Side-chain substitutions in a minibinder against a gamma-glutamylcyclotransferase family protein

The target, a gamma-glutamylcyclotransferase family protein from Chromadorea, or possibly one domain of it, has the sequence: MARCSETIETAMASKHLVFVYGTLKRNEPNHRVMANEIRGTASFEGTARMTQRYPLIVSTKFNIPFLLKDAGKGELVEGELYTVDDAKLLELDELENHPHFYVRHRETFDLLTDKNNDVVSGQTTAWVYQLPTWTEALLAEGTEPLKCYSSKGSHGREYVERWVCGS

The starting binder, a 68-residue miniprotein, has the sequence: MSRERRRELERLLRTFIRYRAANRADVARSERTGDWGYFTRQNLEVQGDMYSAIIRETTRALEEDDAQ

Predicted complex (target, then binder):
């Protein structure tokens, strides 16, 4: 009885914290991937900021945000934290083409606000997807490094919707 | 270039040739079936272009080293 209880509880406790900084954020074009509960669940936990600098740029003719795995360059990027189950993590891995295109790593984040938008403090670790290999052309075509991505932000590079190309 | 750097570039080249082959297979399948899965045409195009550019730059560096 006790072993069965502990096994069930352990299986139900398979949760991951994921930091998103681009089109998956609330009010951004692909947020529906986080909100969709067909393939798993994601729960918004609040906002956070990376404790290490990385370049976040918008580049290519599709105006896609890229967080480059180039530690010490760029800005302390801000974004959102989500608790996801195993199925949602797999869905995100497939979306990001991990580990071939993006690779996820655990990083440390400063907490900014909680799910109720109240200011909080403290640190946590979370998964984040970063581009580990890029070309000089990606940089040359890209914006200056950003602190925070918006699909209609000041960079003047409107995101090209996925559904337009293949829905 | 150093022997270590050259081995790194050779490894990089093999890796991204494999990734580009997988990308091209995904594009071909998706075009044939109409099913793009979690990828959009846009994402697959960006990824493929990146792989091709990396392959070109790496190949050029190795060819220049061979000419030394």
């Amino acid at each position: 009885m006790a072993r069965c209880s502990e096994t069930i509880e352990t299986a139900m406790a398979s949760k991951h914290l994921v930091f998103v900084y681009g089109t998956l954020k609330r009010n951004e074009p692909n947020h529906r991937v986080m909100a969709n509960e067909i393939r798993g669940t994601a729960s918004f936990e609040g906002t956070a900021r990376m404790t290490q600098r990385y370049p976040l740029i918008v580049s290519t003719k599709f105006n896609i945000p890229f967080l480059l795995k180039d530690a010490g360059k760029g800005e302390l990027v801000e974004g959102e934290l989500y608790t996801v189950d195993d199925a949602k993590l797999l869905e995100l891995d497939e979306l990001e083409n991990h580990p071939h295109f993006y690779v996820r790593h655990r990083e440390t984040f400063d907490l900014l606000t909680d799910k109720n938008n109240d200011v909080v403090s403290g640190q946590t670790t979370a998964w984040v997807y970063q581009l580990p290999t890029w070309t000089e052309a990606l940089l040359a075509e890209g914006t200056e490094p950003l602190k925070c991505y918006s699909s209609k932000g000041s960079h003047g590079r409107e995101y090209v919707e996925r559904w337009v190309c293949g829905s | 270039m150093s022997r270590e750097r050259r081995r790194e570039l050779e490894r990089l080249l093999r890796t991204f040739i494999r990734y580009r082959a997988a990308n091209r297979a995904d594009v071909a399948r998706s075009e044939r079936t109409g099913d793009w899965g979690y990828f959009t045409r846009q994402n697959l195009e960006v990824q493929g272009d990146m792989y091709s550019a990396i392959i070109r730059e790496t190949t050029r560096a190795l060819e220049e080293d061979d000419a030394q």

The target site includes the aromatic residues F62, F66, F101 and W134, bordered by E91 to H100, T133 to L138 and Y159 to R162. The binder meets it mainly through its second helix, assisted by the first helix and the intervening loop. All structures and binding outcomes here are computed predictions, not measurements. Each mutant is made from and compared with the baseline, the best design so far.

After I54Q, predicted affinity for the target is much lower. In the binder's second helix, I54 packs against target T133, whereas the glutamine mutant cannot be placed reliably. A flexible polar amide is probably a poor replacement for a compact hydrocarbon here.

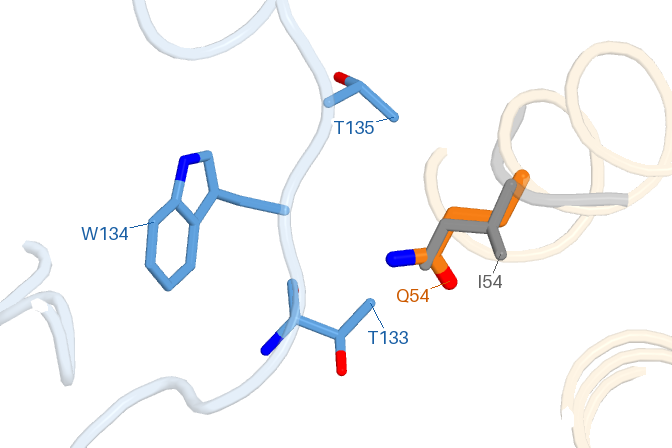
I54Q near target T133, W134 and T135, overlaid on the earlier pose, with the old side chain gray, the new one orange and target residues blue. These views use one predicted model apiece and draw its polar contacts as dashes; the text follows the consensus of the predictions, so the two can differ.

Per the model, A22G with T40S probably boosts affinity. Neither position, in the first helix and the loop respectively, holds a steady contact before or after. Binder Q42 gains packing against target I64, so the effect may be indirect. Both substitutions enter the baseline.

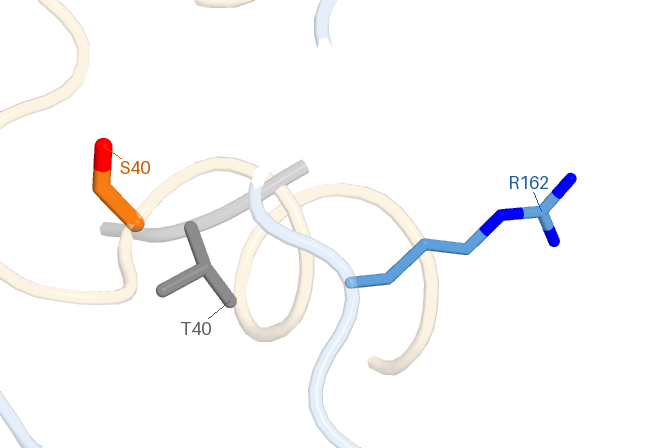
T40S beside target R162.

Following Q42S, the complex shows impaired predicted binding. From the second helix, Q42 packs on target F62 and I64 and hydrogen-bonds to Y159 and the V160 backbone. Serine touches F62 and R162 but makes neither bond, presumably because it is too short. New contacts at binder V46, M50 and Y51 do not compensate.

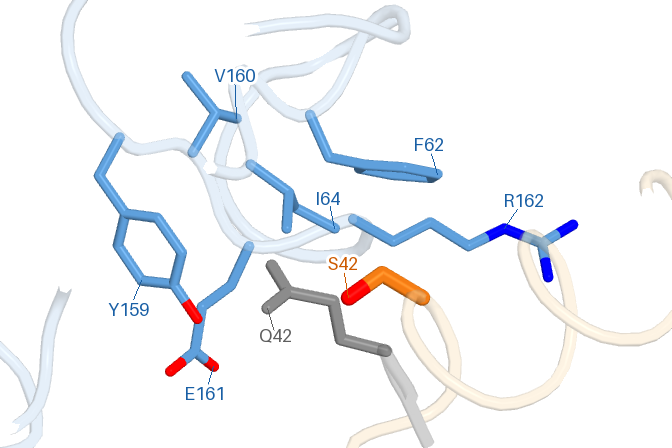
Q42S with target F62, I64 and Y159 to R162.

For binding to the target, A53G is predicted to be beneficial. Alanine and glycine at this second-helix position both merely graze target T135, so the contacts do not explain the gain. The substitution joins the baseline.

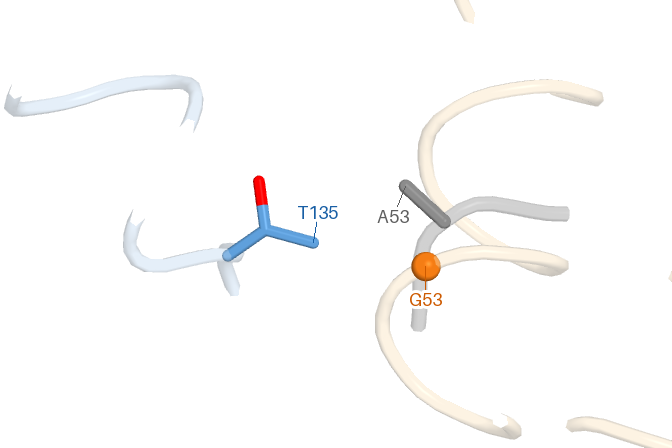
A53G beside target T135.

Modelled binding after Y19H and F39Y is about the same. Histidine preserves the first helix's packing on target H100. In the loop, F39 has no steady partner in this baseline, while tyrosine reaches target L95, as binder Y38 now does too. Binder Q42 loses its bond to the target V160 backbone, and the baseline stands.

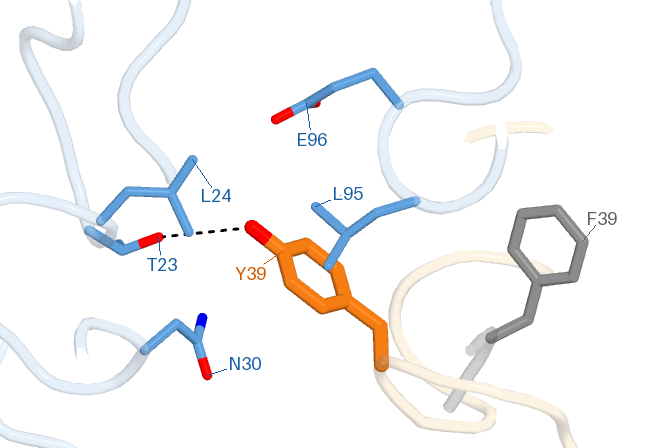
F39Y with target T23, L24, N30, L95 and E96, the old binder overlaid on the new pose.

The combination of F39W, Q42L, Q47L and E57D appears in the model to impair binding severely, leaving no dependable bound arrangement. In the baseline, binder Q42 hydrogen-bonds to the target V160 backbone, Q47 to N97, and E57 to the E136 backbone. Leucine cannot form such bonds and aspartate has less reach than glutamate, which may explain the loss, although the bulky tryptophan could also contribute.

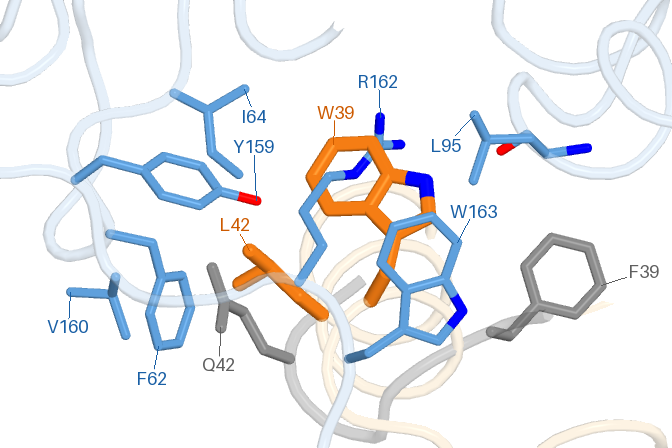
F39W and Q42L overlaid on the earlier pose, near target F62, I64, L95, Y159, V160, R162 and W163.

After N43Y and I54N, predicted affinity is much lower. Binder N43 only brushes target L95, while tyrosine packs on F101. At binder position 54, firm packing on target T133 gives way to glancing contact with T133 to T135, and a new salt bridge from binder R60 to target E136 brings no rescue. The result echoes I54Q, though the two substitutions are not separated.

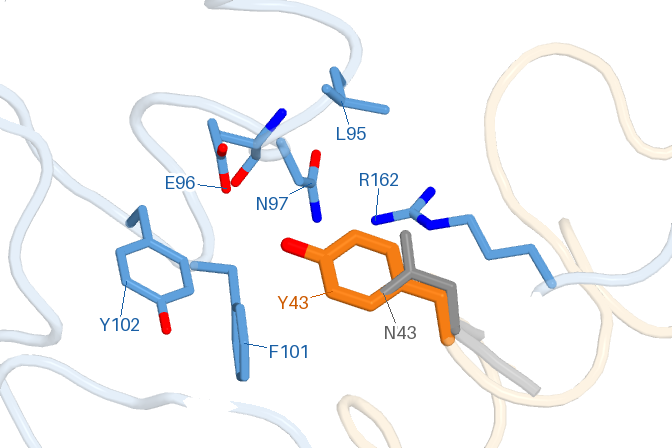
N43Y with target L95, E96, N97, F101, Y102 and R162.

Per the model, Y51F probably leaves affinity essentially unaltered. Either ring packs from the second helix onto target F101, suggesting that the hydroxyl is dispensable in this baseline. Binder Q42 again loses its bond to target V160 without evident cost. Tyrosine is retained.

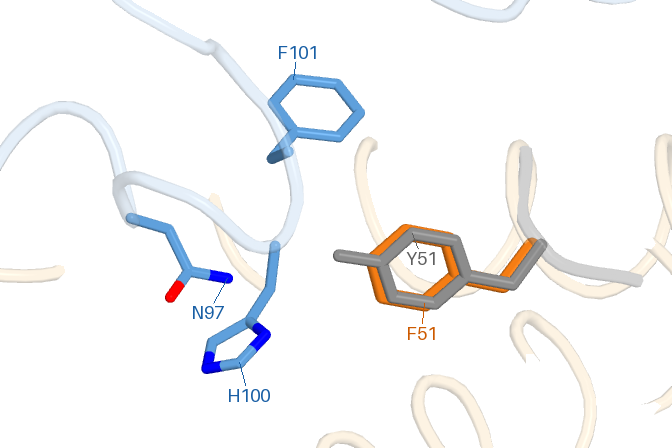
Y51F with target N97, H100 and F101.

Following A25V and Y38V, the complex shows roughly unchanged predicted binding. Binder position 25 has no steady contact with either side chain. In the loop, Y38 rests on target W163 in this baseline, whereas the smaller valine lies against E94, apparently an even exchange. Neither is carried forward.

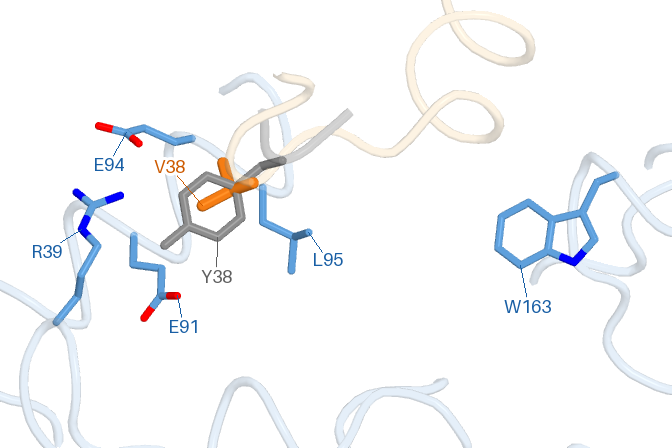
Y38V with target R39, E91, E94, L95 and W163.

For binding, F39E with N43Q is predicted to be about neutral. Glutamate gives the binder loop a contact with target N97, and glutamine, longer than the asparagine it replaces, hydrogen-bonds to target R162. Added contacts at this polar edge need not pay, perhaps because they only replace interactions with water. The baseline is kept.

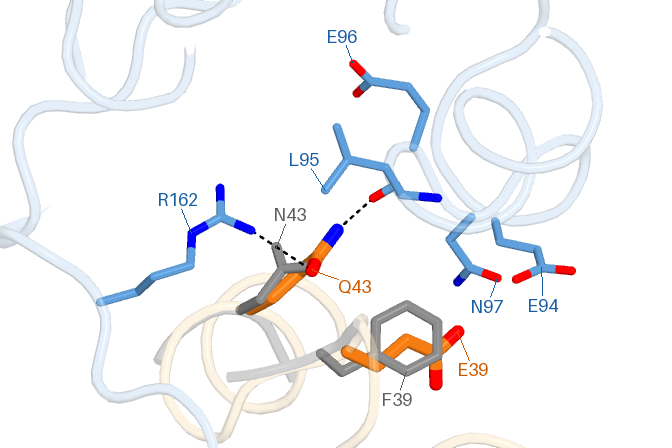
F39E and N43Q with target E94 to N97 and R162.

Computed binding after Y38K, M50A, Y51M and I54L is far weaker, and no reliable pose emerges. In the baseline, binder M50 packs among target F101, W134 and L138, with Y51 on F101, I54 on T133 and Y38 on W163. Alanine would leave much of the methionine's space empty, a plausible cause, but no single substitution can be blamed.

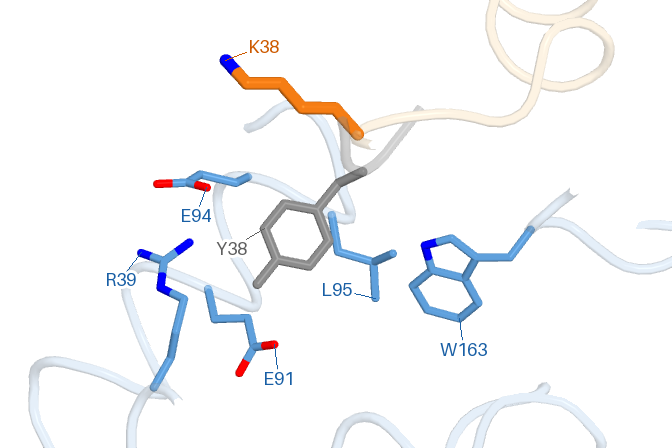
Y38K overlaid on the earlier pose, near target R39, E91, E94, L95 and W163.

Modelled together, F16Y and I54V appear to leave binding largely unaffected. Both binder positions still pack on target T133, and the tyrosine adds a hydrogen bond to it, while binder Q42 trades its bond to target V160 for packing on R162. Valine may be tolerated because, like isoleucine, it is nonpolar and branched next to the backbone. The pair is not adopted.

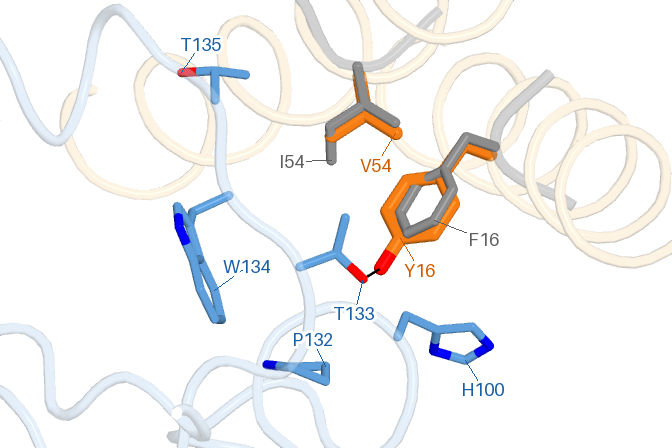
F16Y and I54V with target H100 and P132 to T135.

After I54V and E57S, predicted affinity is lower. Valine again preserves packing on target T133. Binder E57 lies against target T135 and E136 and hydrogen-bonds to the E136 backbone, all of which serine loses. This suggests that position 57 needs reach, although valine may also carry a cost that F16Y masked.

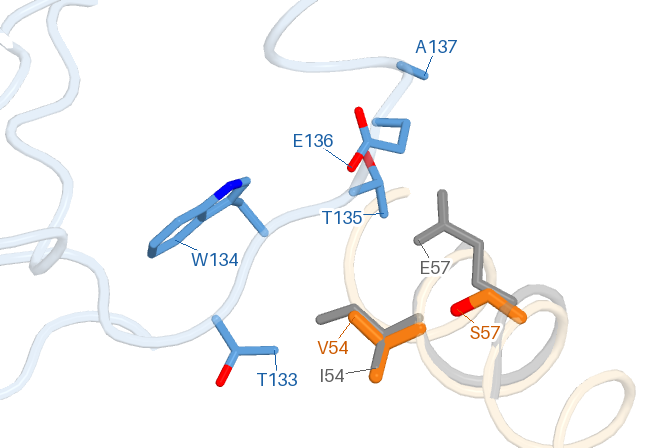
I54V and E57S with target T133 to A137.

Per the model, E45Q probably makes little difference to affinity. In the second helix, E45 forms a salt bridge with target K61 and packs on F62; glutamine only skims both, while binder Y38 gains contact with target L95. The salt bridge therefore seems expendable, as exposed ion pairs often are. The baseline is unchanged.

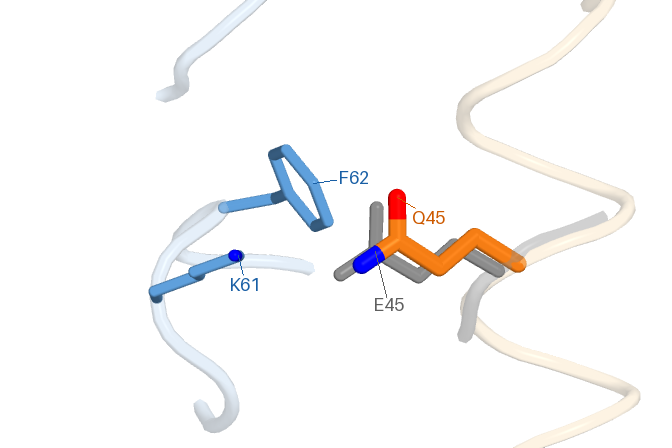
E45Q with target K61 and F62.

Following F16M, Y38T, E45M and V46S, the complex shows greatly impaired predicted binding. Neither methionine holds a steady contact, although binder L12 now meets target T133, and threonine leaves target W163 to graze E94 and L95. Binder V46 packs on target F62 and F66, whereas serine makes only light contact with T60, F62 and I64. A small polar group probably suits these rings poorly, but its share of the loss is unknown.

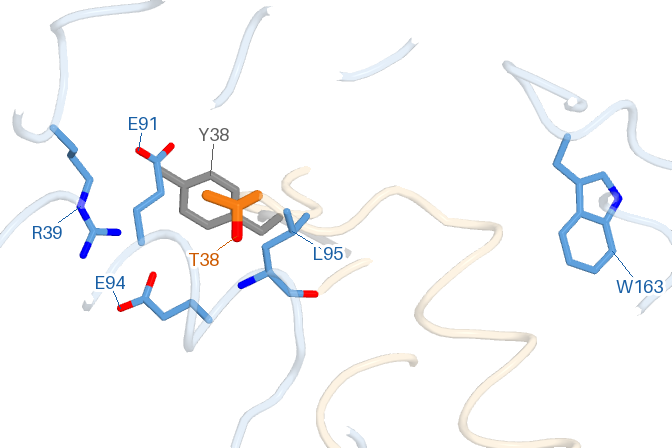
Y38T with target R39, E91, E94, L95 and W163.

For binding, the combination of F16H, Y38V, F39T and E45Q is predicted to be beneficial. Histidine keeps a ring against target T133, joined by binder L12. Valine leaves target W163 and settles among V33, E91, E94 and L95, while threonine brushes L95. Glutamine exchanges the salt bridge to target K61 for a hydrogen bond to R162. Y38V and E45Q brought no gain in earlier mutants, so the benefit may depend on the combination. All four enter the baseline.

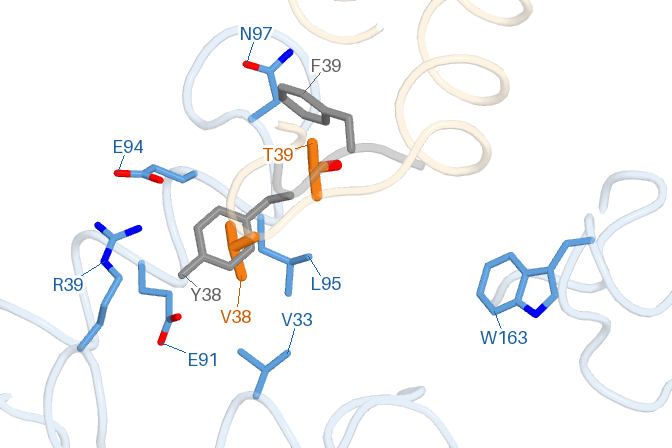
Y38V and F39T with target V33, R39, E91, E94, L95, N97 and W163.

Modelled binding after H16Q, V38N, Q47M and Y51T is far weaker. Glutamine loses target T133, and asparagine replaces valine's packing with a hydrogen bond to target E91. Methionine still lies on target N97 and F101 but cannot keep the Q47 hydrogen bond. Threonine forfeits the packing of Y51 on target F101 and its bonds, in this baseline, to N97 and the H100 backbone. These losses probably act together, and the mutant is discarded.

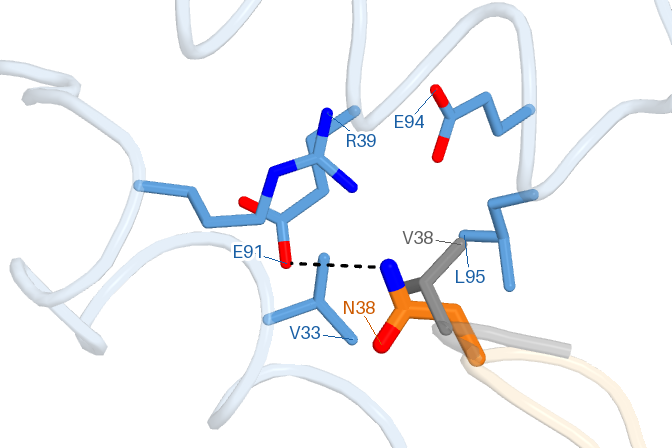
V38N with target V33, R39, E91, E94 and L95.

The best design overall carries F16H, A22G, Y38V, F39T, T40S, E45Q and A53G, and is predicted to bind far better than the start, with a confidently modelled interface. Its sequence is: MSRERRRELERLLRTHIRYRAGNRADVARSERTGDWGVTSRQNLQVQGDMYSGIIRETTRALEEDDAQ

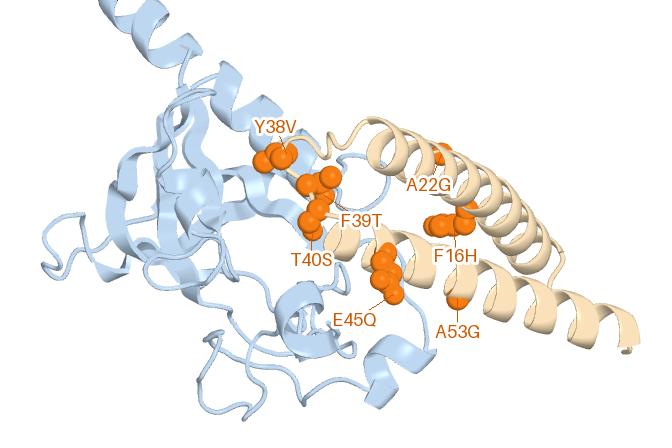
The final complex, with the target pale blue, the binder pale orange and side chains that differ from the start as orange spheres.

The predictions favor a nonpolar center on the binder's second helix: V46 against target F62 and F66, M50 among F66, F101, W134 and L138, an aromatic ring at 51 on F101, and isoleucine, or possibly valine, at 54 on T133. Around it they favor long polar side chains, with Q42 reaching toward target Y159 to R162, Q47 bonding to N97, and E57 to the E136 backbone. Rings at binder positions 16 and 19 cover target T133 and H100, and valine at 38 suits the patch around V33 and L95 in the final loop, while binder positions 39 and 45 are more permissive.

The changes to avoid are a polar amide at binder position 54 and serine at 42. On the less certain evidence of combined substitutions, the predictions also disfavor shortening 57, small side chains at 46, 50 or 51, losing the ring at 16, and removing the amide at 47.